Designing a minibinder against a DUF4304 domain-containing protein from Cytophagales

Target sequence: MIVSRMTREEVMNQLDKIASQITERVFAKAKYLLKRPLRKLPQKLRSKYMIDGHQTIAFYYPHQRLWSAWIKFRVDATVAGRIWKDYPMYASVDQMSDGQTNTLVFRKHALDRYNERLHLGLNNCDDILEEISYKDGACINNFKEVDSTLRVLVANTVNGVFLGYQDTETGYKEVYTFITNQMMRKGQRPKRKDVLRQAITSSESKLDKKSISDLLAILKK

Starting binder sequence: SESENAQIMAQLKELLKILEKLLRKLLAKPDFDDSDKKKLSAIEIIMAAAEIVFAMTDGSDDDKEEVQSLIQTVRRLIRRLLRAIRRQQERR

Predicted complex (target, then binder):
């Protein structure tokens, strides 16, 4: 169970443990559902669980046999220069096609900004979380070094960017706000070529060298 | 600027054509191993970046239509490959 005074490393370890339990529960239910023809199954199945004292919203994609989830927890956080106890946090955990997971922690404030700035008019957190998963679930993260222990994180999405940071020692990534494509000032906007370059270079171990070279060459023109 | 946007659109077209070529090569294989699944994961990441950049970029109606058509083609091929990998897993 995640408790308010946990370190970022302890939080990540607990999130990994909860993600393993989500995997077990999702696939146990999926085994039963997959007895039916796939044409009879929806594209996405939403389930809610209580796992280790944490409310979770899991999405199973029967056609891809992948899951994604939101894990709700609370920790002490510094918000606007003040320490807030038991601040609401939402971990996004996405299973990738290669079996790896991607985890990004959202502050409640980031959800509120997403809802407000995209004019969604949503009245509850779960609907905001579901909307993020539907519209902006694929993120390409860019980083800007601040020092040896901290990176500024820009999680690029189709509708805008989530801004946050990464703790380089633990790999913990946290998002504190959202700005739309229209709201970005010139200095806040990542270069479009850098978004593409980051995606290509992050794939160097997964694609052949010629394909990587051909893709990178496009960006040099 | 308009010139910068046109350059980005041209780059997106070339990039999407490379992804299409890679996907068609993968789809021609009779069986898929872990390396092939990693290639698909990489293609999905690069495709997501292309879609984000496309959403950030203004352009002519012709450029937007061409890039959108390529996006739809790549999406369709990704879905076909996912289904092919799944069918192989079910046979085993």
């Amino acid at each position: 169970m995640i408790v308010s005074r946990m370190t970022r490393e302890e939080v990540m370890n607990q999130l990994d443990k909860i993600a393993s339990q989500i995997t077990e529960r999702v696939f146990a239910k999926a085994k039963y559902l997959l007895k039916r023809p796939l044409r009879k199954l929806p594209q996405k199945l939403r389930s809610k669980y209580m796992i280790d004292g944490h409310q979770t919203i899991a999405f199973y994609y029967p056609h891809q046999r992948l899951w994604s989830a939101w894990i709700k927890f609370r920790v002490d956080a510094t918000v606007a220069g003040r320490i807030w106890k038991d601040y609401p946090m939402y971990a996004s955990v996405d299973q990738m096609s290669d079996g790896q997971t991607n985890t990004l922690v959202f502050r409640k404030h980031a959800l509120d900004r997403y809802n407000e700035r995209l004019h969604l008019g949503l009245n509850n957190c779960d609907d905001i979380l579901e909307e993020i998963s539907y519209k902006d679930g694929a993120c390409i993260n860019n980083f800007k070094e601040v020092d040896s222990t901290l990176r500024v994180l820009v999680a690029n999405t189709v509708n805008g960017v989530f801004l946050g940071y990464q703790d380089t020692e633990t790999g913990y990534k946290e998002v504190y706000t959202f700005i739309t494509n229209q709201m970005m000032r010139k200095g806040q906007r990542p270069k479009r070529k850098d978004v593409l370059r980051q995606a290509i270079t992050s794939s160097e171990s997964k694609l052949d060298k010629k394909s990587i070279s051909d893709l990178l060459a496009i960006l040099k023109k | 600027s308009e010139s910068e946007n046109a350059q980005i659109m041209a780059q997106l077209k070339e990039l999407l054509k490379i992804l299409e070529k890679l996907l068609r090569k993968l789809l021609a294989k009779p069986d898929f191993d872990d390396s092939d699944k990693k290639k698909l994961s990489a293609i999905e990441i690069i495709m997501a970046a292309a879609e984000i950049v496309f959403a950030m970029t203004d352009g002519s109606d012709d450029d937007k239509e061409e890039v959108q058509s390529l996006i739809q083609t790549v999406r369709r091929l990704i879905r076909r490959l996912l289904r092919a990998i799944r069918r192989q897993q079910e046979r085993r």

All structures and binding effects described here come from computation, not measurement.

1. What do Q11->E and L12->Y do in the binder's first helix? Prediction: The candidate scores far below the starting design. E11 trades a hydrogen bond to the target's I218 backbone for a salt bridge with K193, while Y12 still meets target L196. Binder Q7 and I8 lose contacts, suggesting that the pair unsettles this helix.

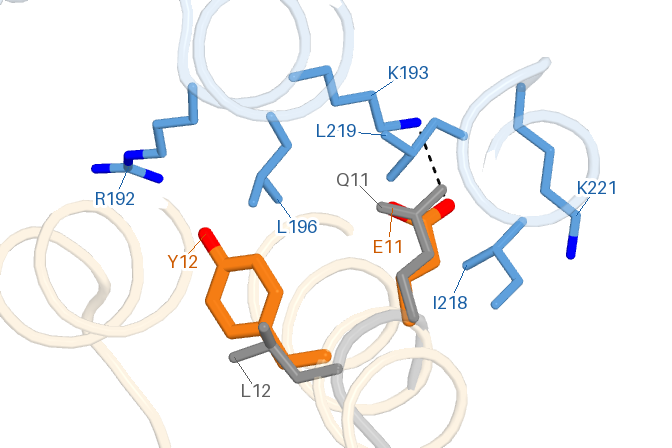
Q11->E and L12->Y near target K193, L196 and I218, with old side chains gray, new ones orange and target residues blue. Only one of the repeated predictions is pictured each time, with dashes for its possible hydrogen bonds; the description keeps to bonds found in a majority of the models.

2. How do A42->F and A48->K fare in helix 2? Prediction: Modelled binding is essentially unchanged, and neither is kept. F42 leaves target L207 for S202 and S203, and K48 reaches target A138 and V158. Binder S41 and E44 lose their contacts with target D98 and S97, perhaps cancelling any gain.

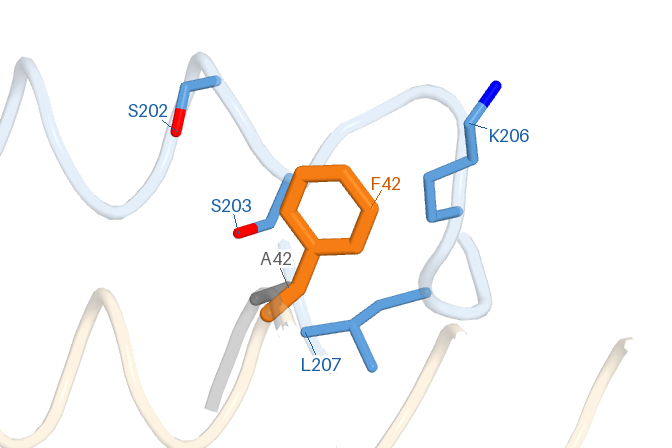
A42->F beside target S202, S203, K206 and L207.

3. What about M56->R in helix 2 with L82->Q in helix 3? Prediction: Computed affinity increases, and this candidate becomes the incumbent. Where methionine rests against target R189 and R192, arginine hydrogen-bonds to target N156, N181 and the backbones of T157 and G160. Its branched tip seems suited to this polar site, though Q82 meets target Q64 and may also contribute.

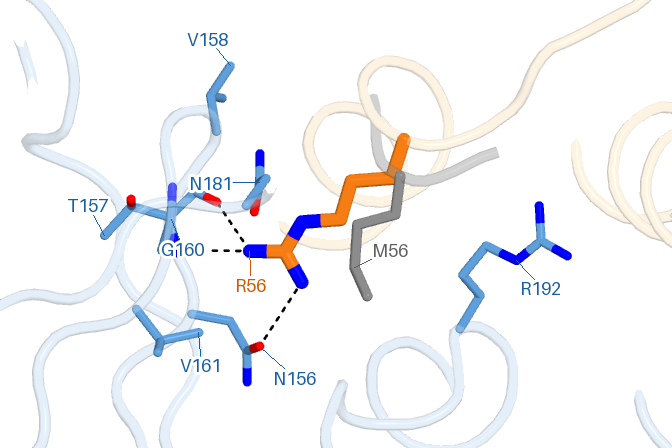
M56->R among target N156, T157, G160 and N181.

4. Does L15->I in helix 1 matter? Prediction: Modelled binding is improved, and the mutation is carried forward. Leucine lies against target L215, whereas isoleucine also engages L196 and I218. The two are equal in size, so the different branching probably fits this hydrophobic patch better.

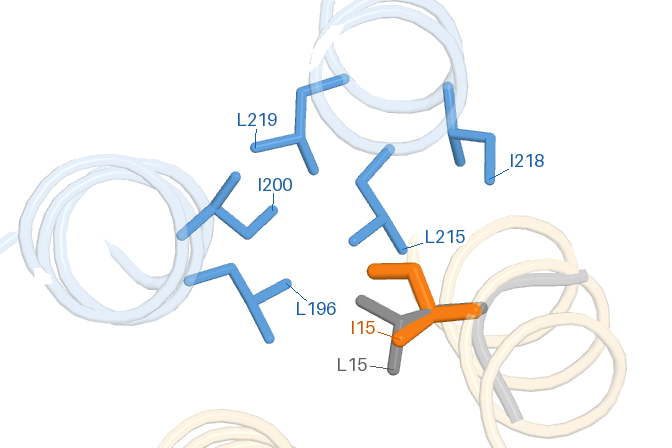
L15->I with target L196, L215 and I218.

5. What follows from E14->G in helix 1 and I45->D in helix 2? Prediction: Expected affinity decreases sharply. Glycine gives up the salt bridge to target K221, and aspartate only grazes target M96 and A199, which isoleucine covers. A more flexible helix and a charge beside nonpolar residues are both plausible costs.

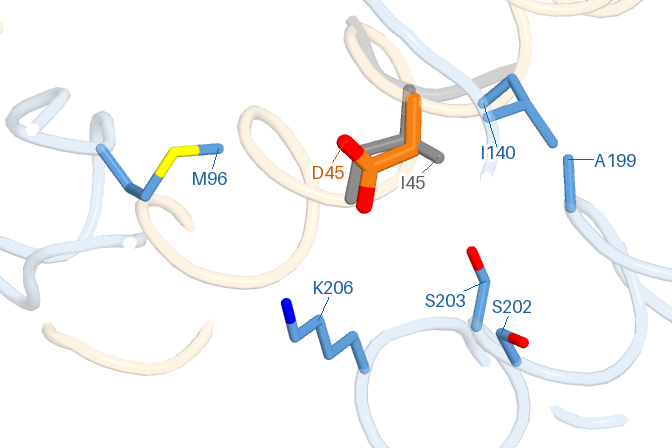
I45->D near target M96, I140 and A199.

6. How does the binder respond to L22->A in helix 1 and I46->W in helix 2? Prediction: It scores far below the incumbent. In the incumbent, L22 touches target S211, and I46 sits against target A199 and I200. Tryptophan may be too bulky there, but the candidate cannot be placed reliably, so this remains a guess.

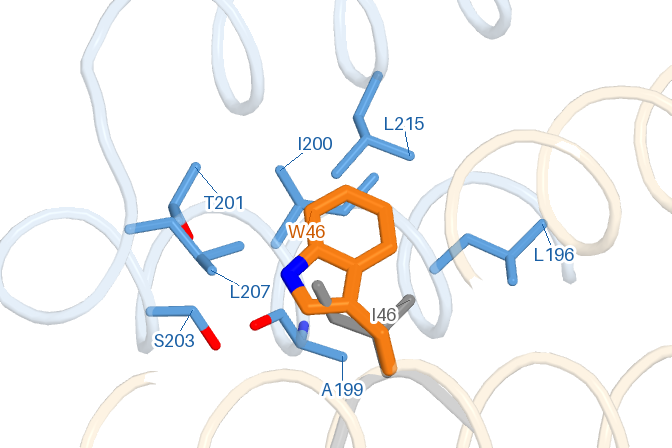
I46->W overlaid on the incumbent's pose, near target A199, I200 and L207.

7. What is the effect of R75->H in helix 3? Prediction: Computed binding is greatly reduced. R75 has no consistent contact with the target, and the candidate yields no dependable bound structure. The contacts do not explain this result.

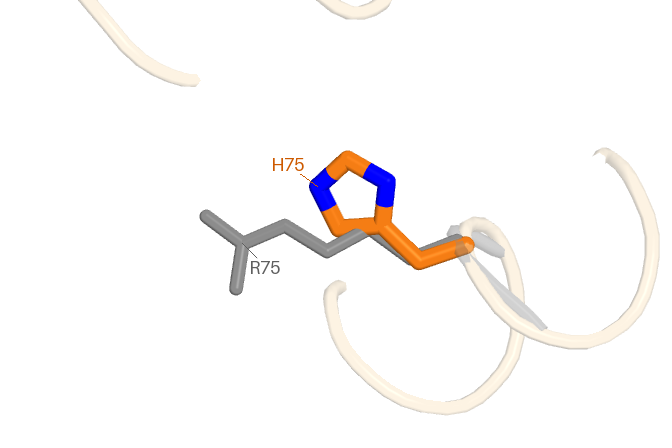
R75->H overlaid on the incumbent's pose, with no target residue near enough to draw.

8. What happens with A49->G in helix 2 and R83->V in helix 3? Prediction: The candidate scores about level with the incumbent, which stays. Without alanine's methyl group, position 49 only brushes target I140, V195 and L196. Firmer contact between V83 and target L38, and between binder I46 and target S203, may compensate.

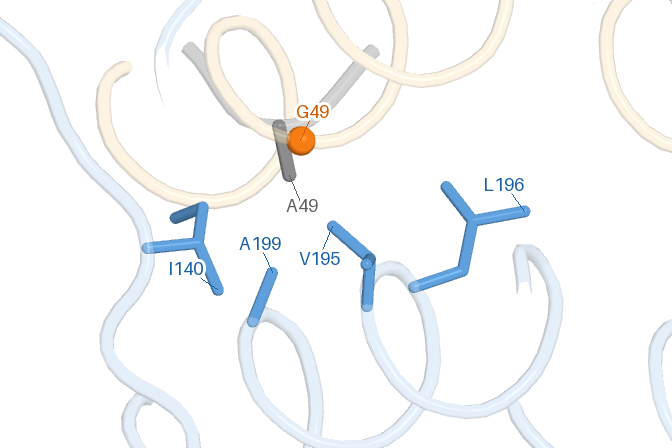
A49->G facing target I140, V195, L196 and A199.

9. Where do Q11->N and L22->R, both in helix 1, lead? Prediction: Modelled affinity decreases steeply. R22 swaps contact with target S211 for a salt bridge to D208, while the shorter N11 loses the hydrogen bond to the target's I218 backbone. Binder E4 and Q7 also lose polar contacts, and together these losses seem to outweigh the new bridge.

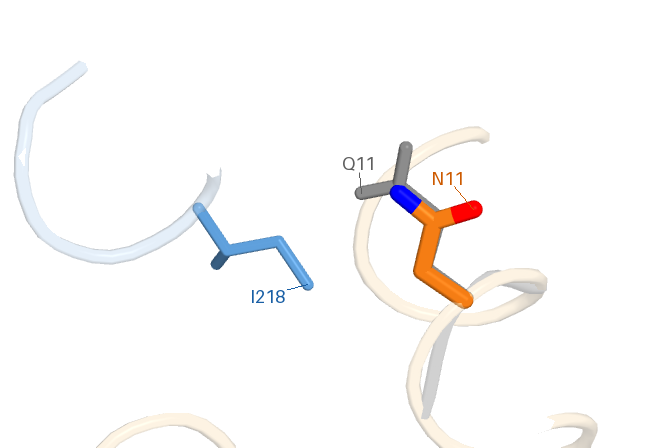
Q11->N beside target I218, with the incumbent overlaid on the candidate's pose.

10. What comes of E4->Y in helix 1 and T57->Y in the loop after helix 2? Prediction: The pair scores far below the incumbent. Both original residues hold target R192, E4 by a salt bridge and T57 by a hydrogen bond. Bulky, uncharged rings may disrupt that arrangement, though the candidate's placement is too uncertain to tell.

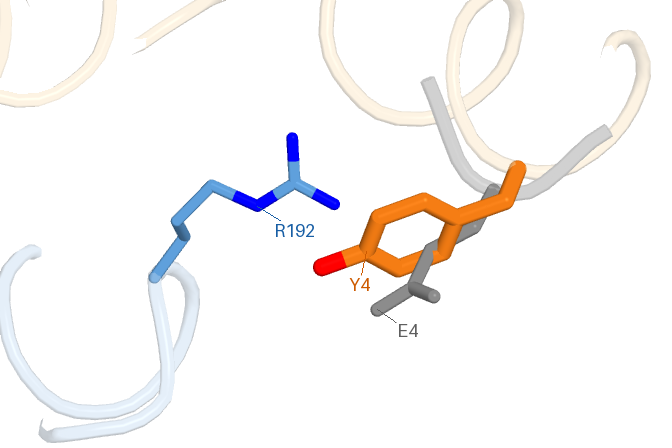
E4->Y overlaid on the incumbent's pose, next to target R192.

11. How do I18->L in helix 1 and R56->K in helix 2 compare with the incumbent? Prediction: Expected binding is much reduced. The binder shifts, and position 18 loses its hold on target D214, L215 and I218. Lysine keeps the positive charge but none of arginine's hydrogen bonds, merely skimming target M184 and R192, which suggests that charge alone is insufficient.

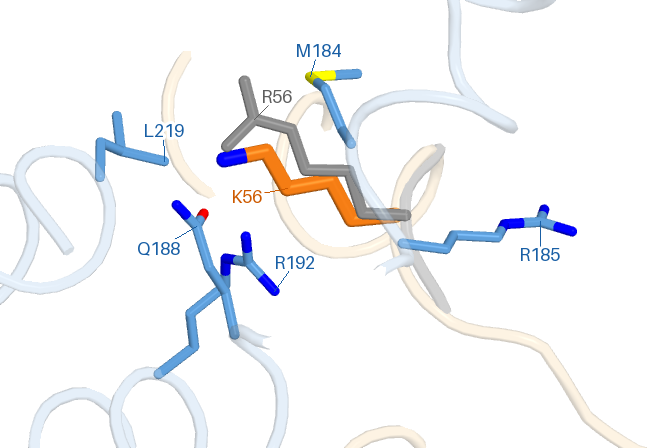
R56->K near target M184 and R192, with the incumbent overlaid on the candidate's pose.

12. What if helix 2 takes S41->L and I46->V? Prediction: Computed affinity decreases substantially. L41 adds contact with target M96 but cannot make serine's hydrogen bond to target K206. The smaller V46 keeps target I200 and loses A199. Either loss could be responsible.

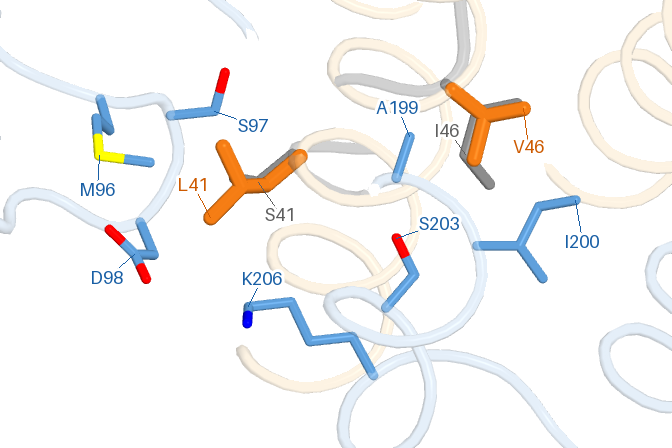
S41->L and I46->V with target M96, D98, A199, I200 and K206.

13. And K39->Y with I45->V, in the same helix? Prediction: Modelled binding is about unchanged, so the incumbent stands. Y39 retains contact with target L207 and adds hydrogen bonds to D208 and S211. V45 keeps target A199 but loses M96, and binder L22 parts from target S211, so gains and losses may balance.

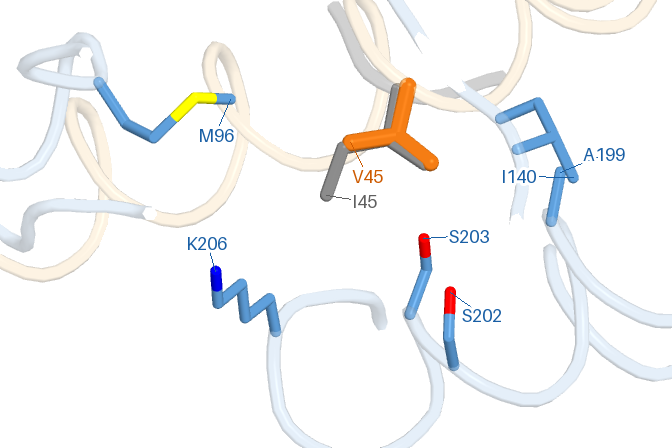
I45->V near target M96, I140 and A199.

14. What do I52->V and R56->E do in helix 2? Prediction: The candidate scores far below the incumbent. Valine no longer reaches target I140 and V158. Glutamate forms a salt bridge with target R189 in place of arginine's hydrogen bonds, apparently too little to offset the combined losses.

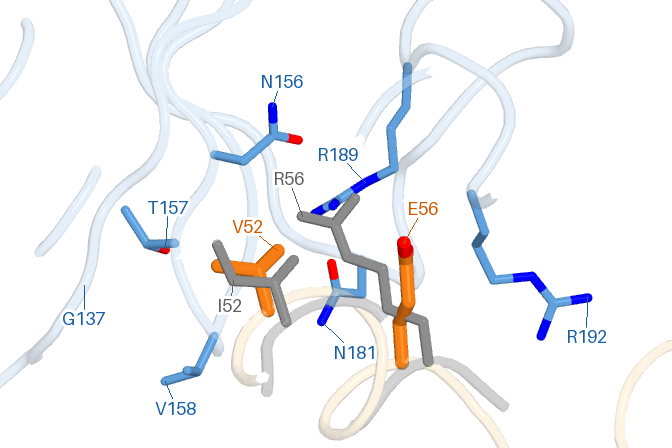
I52->V and R56->E among target N156, T157, V158 and R189.

15. How does Q7->D in helix 1 fare alongside A42->Y in helix 2? Prediction: Expected affinity decreases markedly. D7 loses glutamine's hydrogen bonds to target K193 and the K221 backbone. Y42 leaves target L207 for S202 and S203, as phenylalanine does in candidate 2. That candidate's level score casts suspicion on D7, but neither mutation is tested alone.

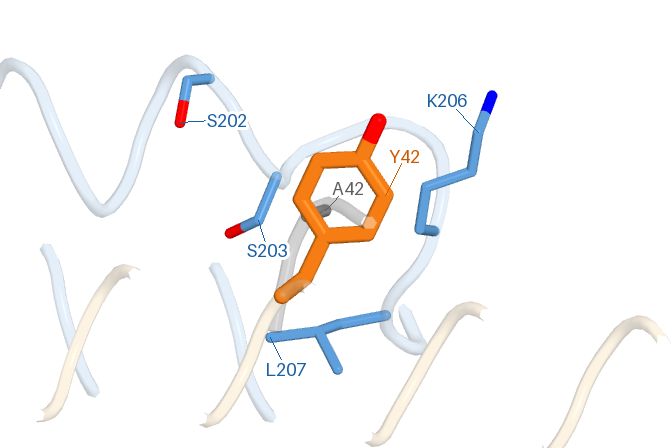
A42->Y beside target S202, S203, K206 and L207.

16. What results from N5->D in helix 1 and R79->F in helix 3? Prediction: Computed binding is improved, and both mutations are kept. D5 turns a hydrogen bond with target R192 into a salt bridge. F79 lies against target H63 and Q64, whereas arginine has no lasting contact. Charge pairing, ring packing or both may account for the gain.

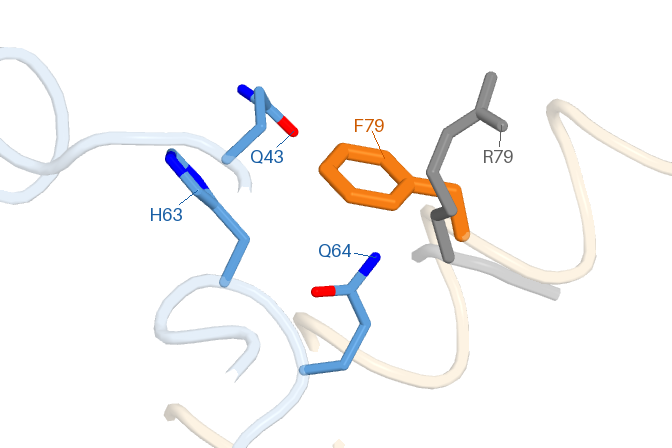
R79->F with target Q43, H63 and Q64.

Candidate 16 is the best design overall and scores far above the start, carrying N5->D, L15->I, M56->R, R79->F and L82->Q.

Final binder sequence: SESEDAQIMAQLKEILKILEKLLRKLLAKPDFDDSDKKKLSAIEIIMAAAEIVFARTDGSDDDKEEVQSLIQTVRRLIFRLQRAIRRQQERR

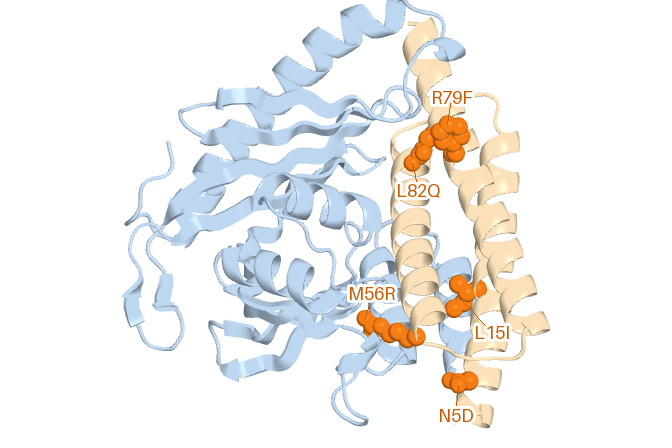
The final complex, with the target pale blue, the binder pale orange and side chains that differ from the start as orange spheres.

What does this target want from a binder? The predictions favor a closely fitted hydrophobic face across helices 1 and 2. Binder I15, the only gain traced to a single mutation, meets target L196, L215 and I218, while isoleucines at binder positions 18, 45, 46 and 52 extend that face.

Around it, they favor specific polar partners: acidic E4 and D5 with T57 for target R192, glutamines at 7 and 11 for the target backbone, E14 for target K221, S41 for target K206, and arginine at 56 for the site around target N156 and N181. On helix 3, aromatic F79 and polar Q82 cover target H63 and Q64.

The predictions argue against replacing binder R56 with lysine or glutamate, altering Q7 or Q11, putting aspartate at 45, or resizing I46, although each warning comes from paired mutations. R75 is also best retained, despite having no evident partner. Larger side chains at 39, 42 and 48 add contacts but bring no net predicted gain in the combinations tried.